Researcher: The target is the phosphohistidine phosphatase SixA from Puniceicoccales: MRLYLLRHAEASYDAPSDSERELTPKGEKSIEKLCGLLKPKEFGDLLAVHHSTLLRAKQTAQLFREGLGLSIPQIEIAGLAPENDPLALLSFLHGSDKDLMIVGHNPHLSILTAWLLTGNPSADCIDFKKSGLLCLERGSGPSFRRPAGVWVLSWFLTNNPVSN

The starting nanobody, numbered sequentially, is: QVKLEESGGGSVQTGGSLRLTCAASGRTDSIKFMGWFRQAPGKEREFVSGINWDGSLAGYADSVKGRFTISRDNAKNTVDLQMNSLKPEDTAIYYCAASSRWPHFIPQDDYDYWGQGTQVTVSS

Modelled complex:
């Protein structure tokens, strides 16, 4: 079982409210570039793209699906906002027999990733950049020493891995 | 082992509101997710909204986003669907569903238990 975590693309602050911030043209292009690095068949076991209630996450999910030609639906999830507790996802992540995708925000995604990879949600182990796509593979289920189970980093794609 | 009963259906004008309630009874300790589906005449049953057992995650279909809110009442062992800004296209039989597994929200085959349905009619 694979878990895909996508941080929303760059969004404008020129909006009536934070929840209504829209992707910039640069943000949209970054998702197009990301999709160009991927093959649609890698997502064949994915049933839906889950995104937060914030418009920038919804737009990122839509562009990702369109850019890869995925016919799967998207679902808005309350509980994926930047300030929400990543612990709420644990049973969802371990209960699934299908691949999962979440489009969300920092610090929520960074804390979740630290927890899944190290067992310590306070670990400073990832720079989860905007438009970054992380792939984790589920190892073993939750235990006393690893309440979030054991997860393995498969790959992480970022917008600007190396300049020049 | 699990019985689901819907209530709160009825008729309302466009722009109105309704609140559906699903009461679960029986072996409810096995339930992981509860949700609402709907079926309009001549159409397939479609996902509307779902909520995990402890209420920490809630999902919504695009067609109802911003208008419907799902919630769980810990004291009553119920799941409510608050439907606001209702449109004629929301007219359907609404079914409560529950799963003893970790469903993926949308596939109706992931849900083990179903209510009998409650009619919602939105007139213009």
């Amino acid at each position: 079982m694979r878990l895909y975590l996508l941080r929303h693309a760059e969004a404008s602050y020129d909006a009536p409210s934070d929840s209504e911030r829209e992707l910039t043209p640069k943000g949209e292009k970054s998702i197009e570039k990301l999709c160009g690095l991927l093959k649609p068949k890698e997502f064949g076991d994915l049933l839906a793209v889950h995104h937060s209630t914030l418009l920038r996450a919804k737009q990122t999910a839509q562009l990702f699906r369109e850019g890869l030609g995925l016919s799967i639906p998207q679902i808005e999830i309350a509980g994926l906002a930047p300030e929400n507790d990543p612990l709420a996802l644990l049973s969802f992540l371990h209960g699934s027999d299908k691949d999962l995708m979440i489009v969300g925000h920092n610090p929520h995604l960074s804390i979740l990733t630290a927890w899944l990879l190290t067992g310590n949600p306070s670990a400073d182990c990832i720079d989860f950049k905007k438009s970054g796509l992380l792939c984790l593979e589920r190892g073993s289920g939750p235990s006393f020493r690893r309440p979030a189970g054991v997860w393995v980093l498969s790959w992480f794609l970022t917008n600007n891995p190396v300049s020049n | 082992q699990v019985k689901l009963e819907e209530s709160g259906g009825g008729s309302v004008q466009t722009g109105g509101s309704l609140r559906l309630t699903c009461a679960a009874s029986g072996r409810t300790d096995s339930i992981k997710f509860m949700g609402w589906f709907r079926q309009a005449p001549g159409k397939e049953r479609e996902f509307v909204s779902g909520i995990n057992w402890d209420g920490s995650l809630a999902g919504y279909a695009d067609s109802v986003k911003g208008r419907f809110t799902i919630s769980r009442d810990n004291a009553k062992n119920t799941v409510d669907l608050q439907m606001n800004s209702l449109k004629p296209e929301d007219t359907a039989i609404y079914y409560c569903a529950a799963s003893s597994r970790w469903p993926h929200f949308i596939p109706q085959d992931d849900y083990d238990y179903w209510g009998q349905g409650t009619q919602v009619t939105v007139s213009s």

Modeller: Every structure and binding outcome here is computed rather than measured.

Researcher: The first candidate carries F33V and H104W. In CDR1, Phe33 grazes target Phe92; in CDR3, His104 contacts target Leu47 and Lys98 and hydrogen-bonds to Ser96 and Asp97. Do the substitutions help or hurt?

Modeller: They help predicted binding greatly, making this the parent. Val33 settles against target Phe92, while Trp104 reaches Leu89, Phe92 and Leu100. Burying that hydrophobic surface probably outweighs the lost hydrogen bonds.

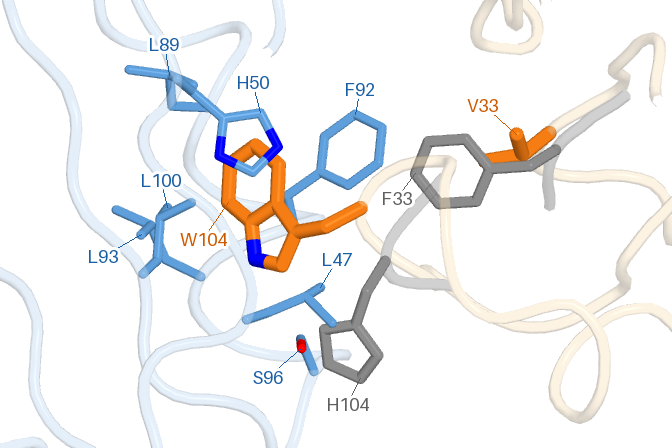
H104W and F33V near target Leu89, Phe92 and Leu100, with old side chains gray, new ones orange and target residues blue. These views use one predicted model apiece and draw its polar contacts as dashes; the description keeps to bonds found in a majority of the models.

Researcher: Judge A58T with W102Y. CDR2's Ala58 pairs backbones with target Ala78, and Trp102 lies against target Ser91, Phe92 and Gly95. Does predicted binding drop?

Modeller: Yes, sharply. No reliable binding arrangement emerges, so contacts cannot explain why.

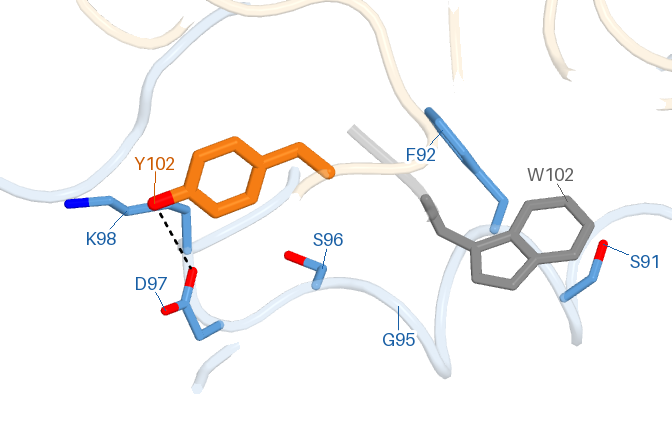
W102Y beside target Ser91, Phe92 and Gly95.

Researcher: Next come G59F, W102Y and W104F. Gly59 skims target Ile75, Glu76 and Ile77, and both tryptophans touch target Phe92. True or false: this binds less tightly than the parent.

Modeller: True, far less in the prediction, with its placement uncertain. Phe59 might crowd the target, or the smaller rings might cover too little.

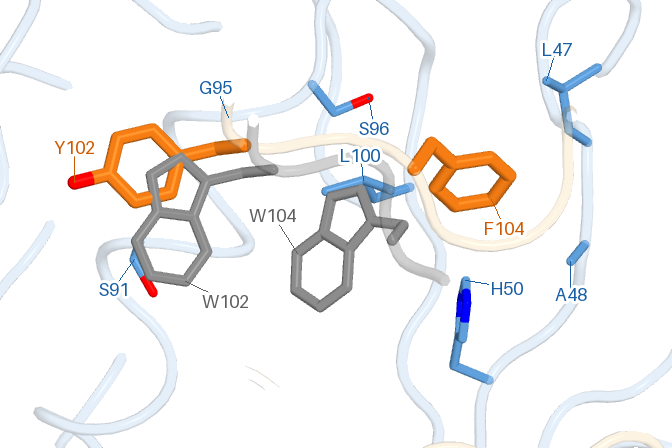
W104F and W102Y near target His50, Ser91 and Leu100.

Researcher: I'm tempted to drop S56D with I106V. Ser56 brushes target Ala78, Gly79 and Ala88; Ile106 rests on target Ile75. Would I miss a better binder?

Modeller: No, predicted binding declines steeply. Without a dependable structure, I cannot separate the added charge from the shortened side chain.

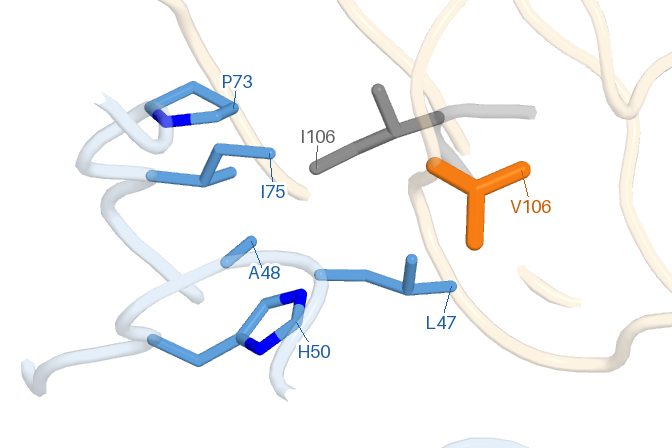
I106V near target Pro73 and Ile75.

Researcher: Describe how W102Y, P107A and D110E compare with the parent. Trp102 covers target Ser91, Phe92 and Gly95, Pro107 touches target Leu47, and Asp110 has no lasting contact.

Modeller: This is predicted to bind more tightly and becomes the parent. Tyr102 adds a backbone hydrogen bond with target Gly95, Ala107 meets Lys98, and Glu110 hydrogen-bonds to Ser96 and Asp97's backbone, despite the nearby like charge. Binder Arg101 also gains a salt bridge with target Asp97. Glutamate's longer reach may help, and tyrosine at 102 is evidently acceptable in this company.

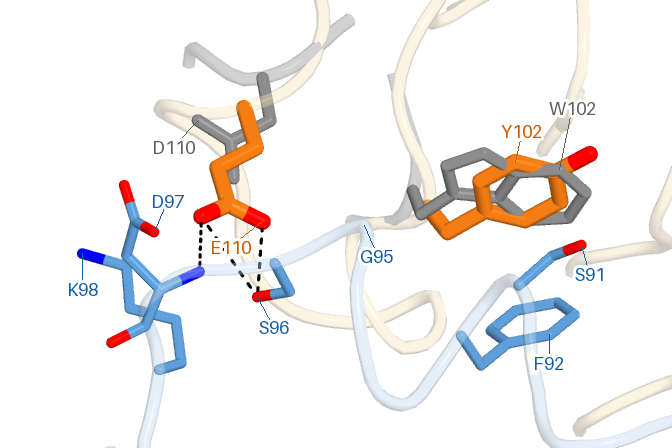
W102Y and D110E near target Gly95, Ser96 and Asp97.

Researcher: Do L57M and Y102R help or hurt? CDR2's Leu57 nestles against target Gly79, Leu89 and Phe92, and Tyr102 holds target Gly95.

Modeller: They hurt badly in the prediction, leaving no trustworthy complex. Flexible replacements may fit the Phe92 surface poorly, but that is conjecture.

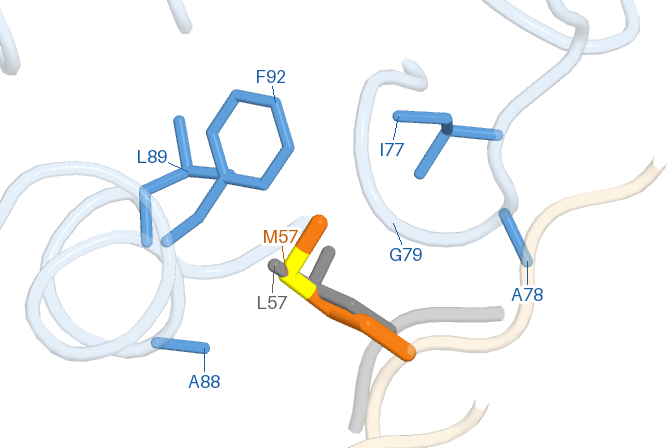
L57M near target Gly79, Leu89 and Phe92.

Researcher: Judge N52A with A58I, both in CDR2. Asn52 touches target Phe92, and Ala58 pairs with target Ala78. Does predicted binding drop?

Modeller: No, it climbs, giving a new parent. Both contacts persist, and framework Asp62 gains a hydrogen bond to target Glu76's backbone. Alanine may suit the nonpolar ring better, while isoleucine may favor an extended backbone.

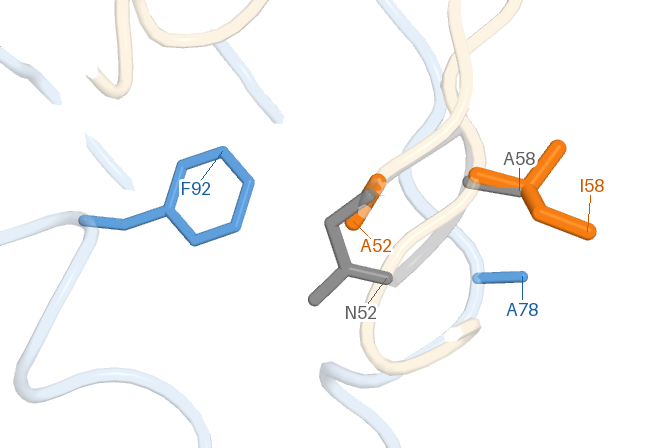
A58I and N52A beside target Ala78 and Phe92.

Researcher: Now V33A, A52G and I106V. Val33 and Ala52 touch target Phe92; Ile106 spans target Leu47, Ala48, Pro73 and Ile75. True or false: this binds less tightly.

Modeller: True, as modelled. Ala33 loses Phe92, Gly52 hardly reaches it, and Val106 gives up Pro73 and Ile75. Binder Tyr102 also releases target Gly95. Trimming all three probably leaves gaps in the packing.

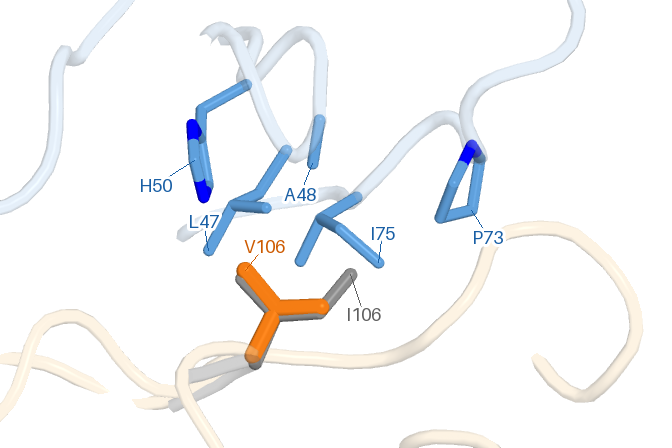
I106V near target Leu47, Ala48, Pro73 and Ile75.

Researcher: Would skipping L57F with Y102T mean missing a better binder? Leu57 contacts target Ile77, Gly79, Leu89 and Phe92; Tyr102 contacts target Ser91, Phe92 and Gly95.

Modeller: No, predicted binding is about the same, so the parent stays. Phe57 adds target Ala88, while Thr102 keeps the Gly95 bond and hydrogen-bonds to Ser91's backbone. Binder Trp104 gains target Leu89 but loses its bond to Phe92's backbone, so gains and losses may cancel.

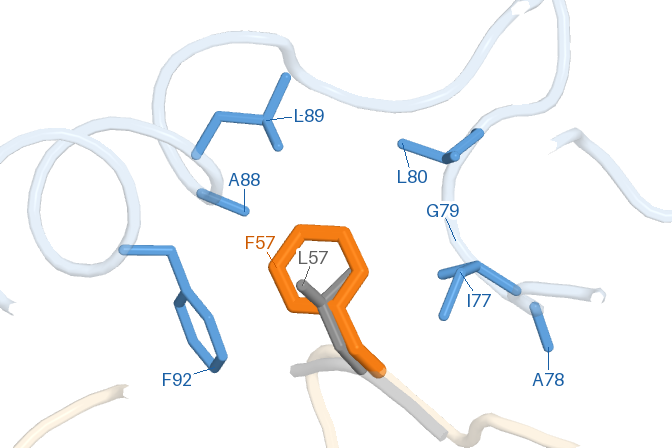
L57F near target Ile77, Ala88, Leu89 and Phe92.

Researcher: Describe the effect of I58P with W104Y. Ile58 pairs with target Ala78. Trp104 sits among target His50, Phe92, Leu100 and Ile102, hydrogen-bonding to the first two.

Modeller: Predicted binding is much weaker, with no convincing placement. Proline lacks the amide hydrogen used in backbone pairing, and tyrosine cannot reproduce the indole's shape; either could matter.

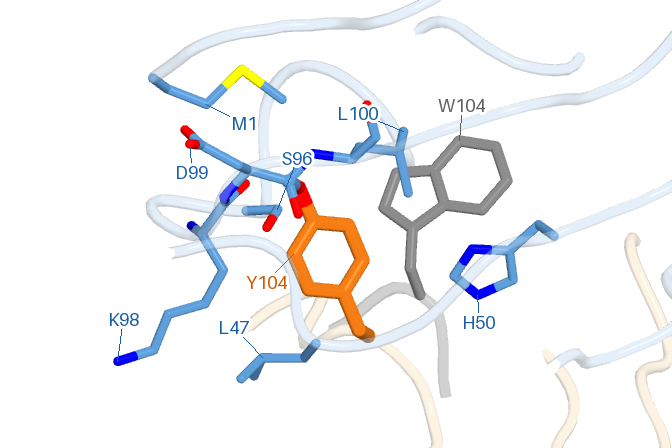
W104Y near target Leu47, His50 and Leu100.

Researcher: Do R101L and Y102D help or hurt? Arg101 forms the salt bridge with target Asp97, and Tyr102 bonds to target Gly95.

Modeller: They hurt predicted binding. Leu101 cannot form the bridge and only grazes Gly95, while Asp102 keeps Ser91 and Phe92 but loses Gly95. Making the loop more negative near target Asp97 is probably unfavorable too.

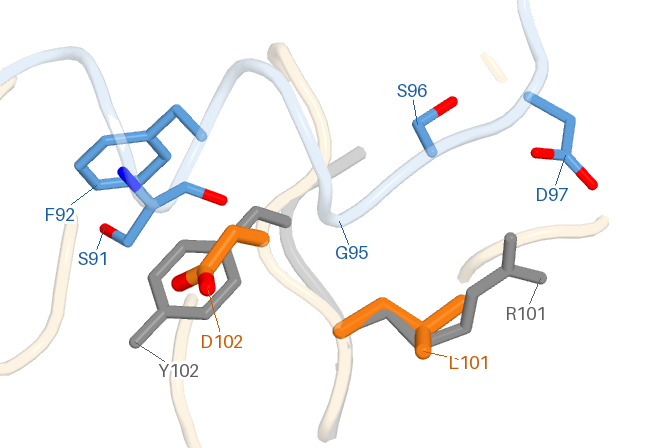
Y102D and R101L near target Gly95 and Asp97.

Researcher: Judge W104A with I106L. Trp104 fills the space between target His50 and Phe92, and Ile106 spans the patch from target Leu47 to Ile75. Does predicted binding drop?

Modeller: Yes, heavily. Ala104 touches only target Lys98, Leu106 loses Leu47, and binder Tyr102 leaves Gly95. Removing the large ring is the likeliest cause.

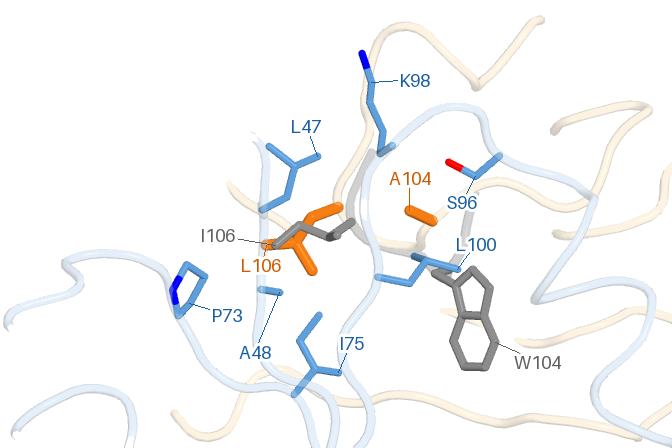
W104A and I106L near target Leu47, Ile75 and Lys98.

Researcher: Consider L57T, Y102H and F105L. Leu57 and CDR3's Phe105 both contact target Ile77 and Phe92, while Tyr102 holds target Gly95. True or false: this binds less tightly.

Modeller: True, by a wide predicted margin. Thr57 retains only Phe92, Leu105 scarcely reaches Ile77, His102 loses Gly95, and Arg101's salt bridge disappears. The smaller side chains probably leave hydrophobic surface uncovered.

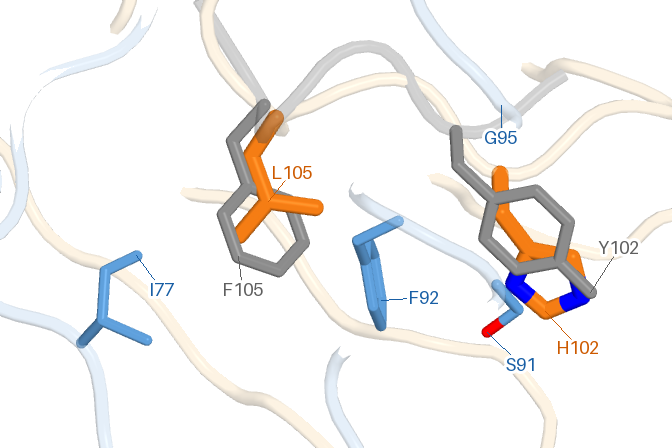
Y102H and F105L near target Ile77, Phe92 and Gly95.

Researcher: I'm tempted to omit I58T with W104G. Ile58 bonds to target Ala78, and Trp104 contacts target His50, Phe92, Leu100 and Ile102. Would I miss a better binder?

Modeller: No, predicted binding falls a long way. Thr58 preserves the pairing, but Gly104 keeps only a backbone hydrogen bond to His50, and binder Val33 and Ala52 come off Phe92. The tryptophan seems to support its neighbors' packing too.

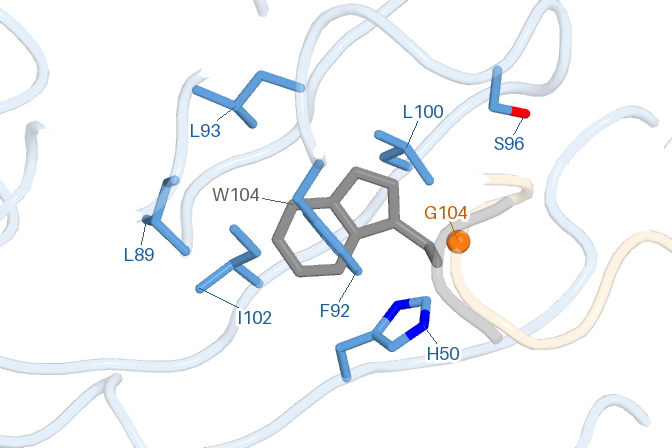
W104G near target His50, Phe92, Leu100 and Ile102.

Researcher: Describe how Y102T with A107S compares. Tyr102 lies on target Ser91, Phe92 and Gly95; Ala107 leans on target Lys98.

Modeller: It is predicted to bind more weakly. Thr102 bonds to Ser91's backbone but loses Gly95, and Ser107 makes only glancing contacts. Binder Arg101 and Trp104 lose target Asp97 and His50, respectively. Threonine was tolerated alongside Phe57, so its effect may depend on its companions.

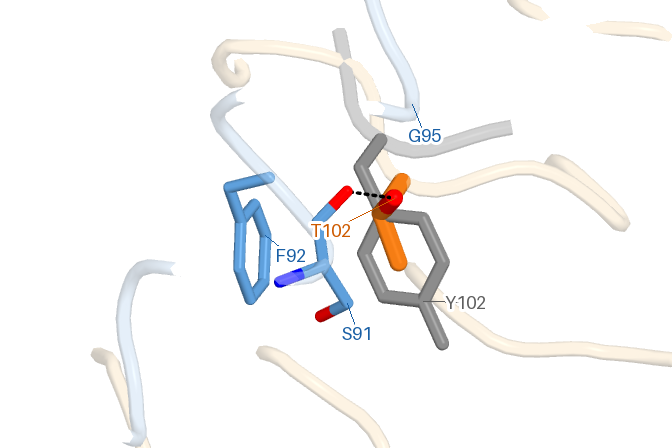
Y102T beside target Ser91, Phe92 and Gly95.

Researcher: Which design is best overall?

Modeller: The seventh candidate, carrying F33V, N52A, A58I, W102Y, H104W, P107A and D110E, is predicted to bind far better than the start: QVKLEESGGGSVQTGGSLRLTCAASGRTDSIKVMGWFRQAPGKEREFVSGIAWDGSLIGYADSVKGRFTISRDNAKNTVDLQMNSLKPEDTAIYYCAASSRYPWFIAQDEYDYWGQGTQVTVSS

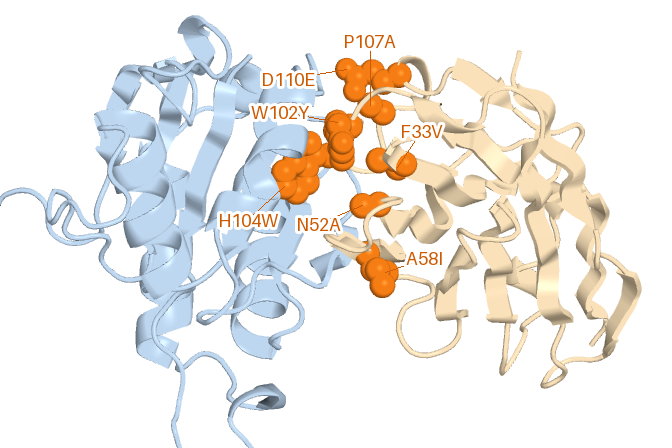
The final complex, with the target pale blue, the binder pale orange and substituted side chains as orange spheres.

Researcher: What does this target want from a binder?

Modeller: The predictions favor hydrophobic cover around target Phe92, supplied by binder Val33, Ala52, Leu57, Tyr102, Phe105 and especially Trp104, with Ile106 covering the Ile75 patch. They favor backbone pairing from binder positions 58 and 60 to target Ala78 and Glu76, and from 102 to Gly95. Complementary charges complete the interface: binder Lys65, Arg101 and Asp109 meet target Glu76, Asp97 and Lys98, respectively.

They disfavor replacing Trp104, shrinking the hydrophobic cluster, proline at 58 and charge at 102. Because substitutions always came in groups, each individual preference remains an inference.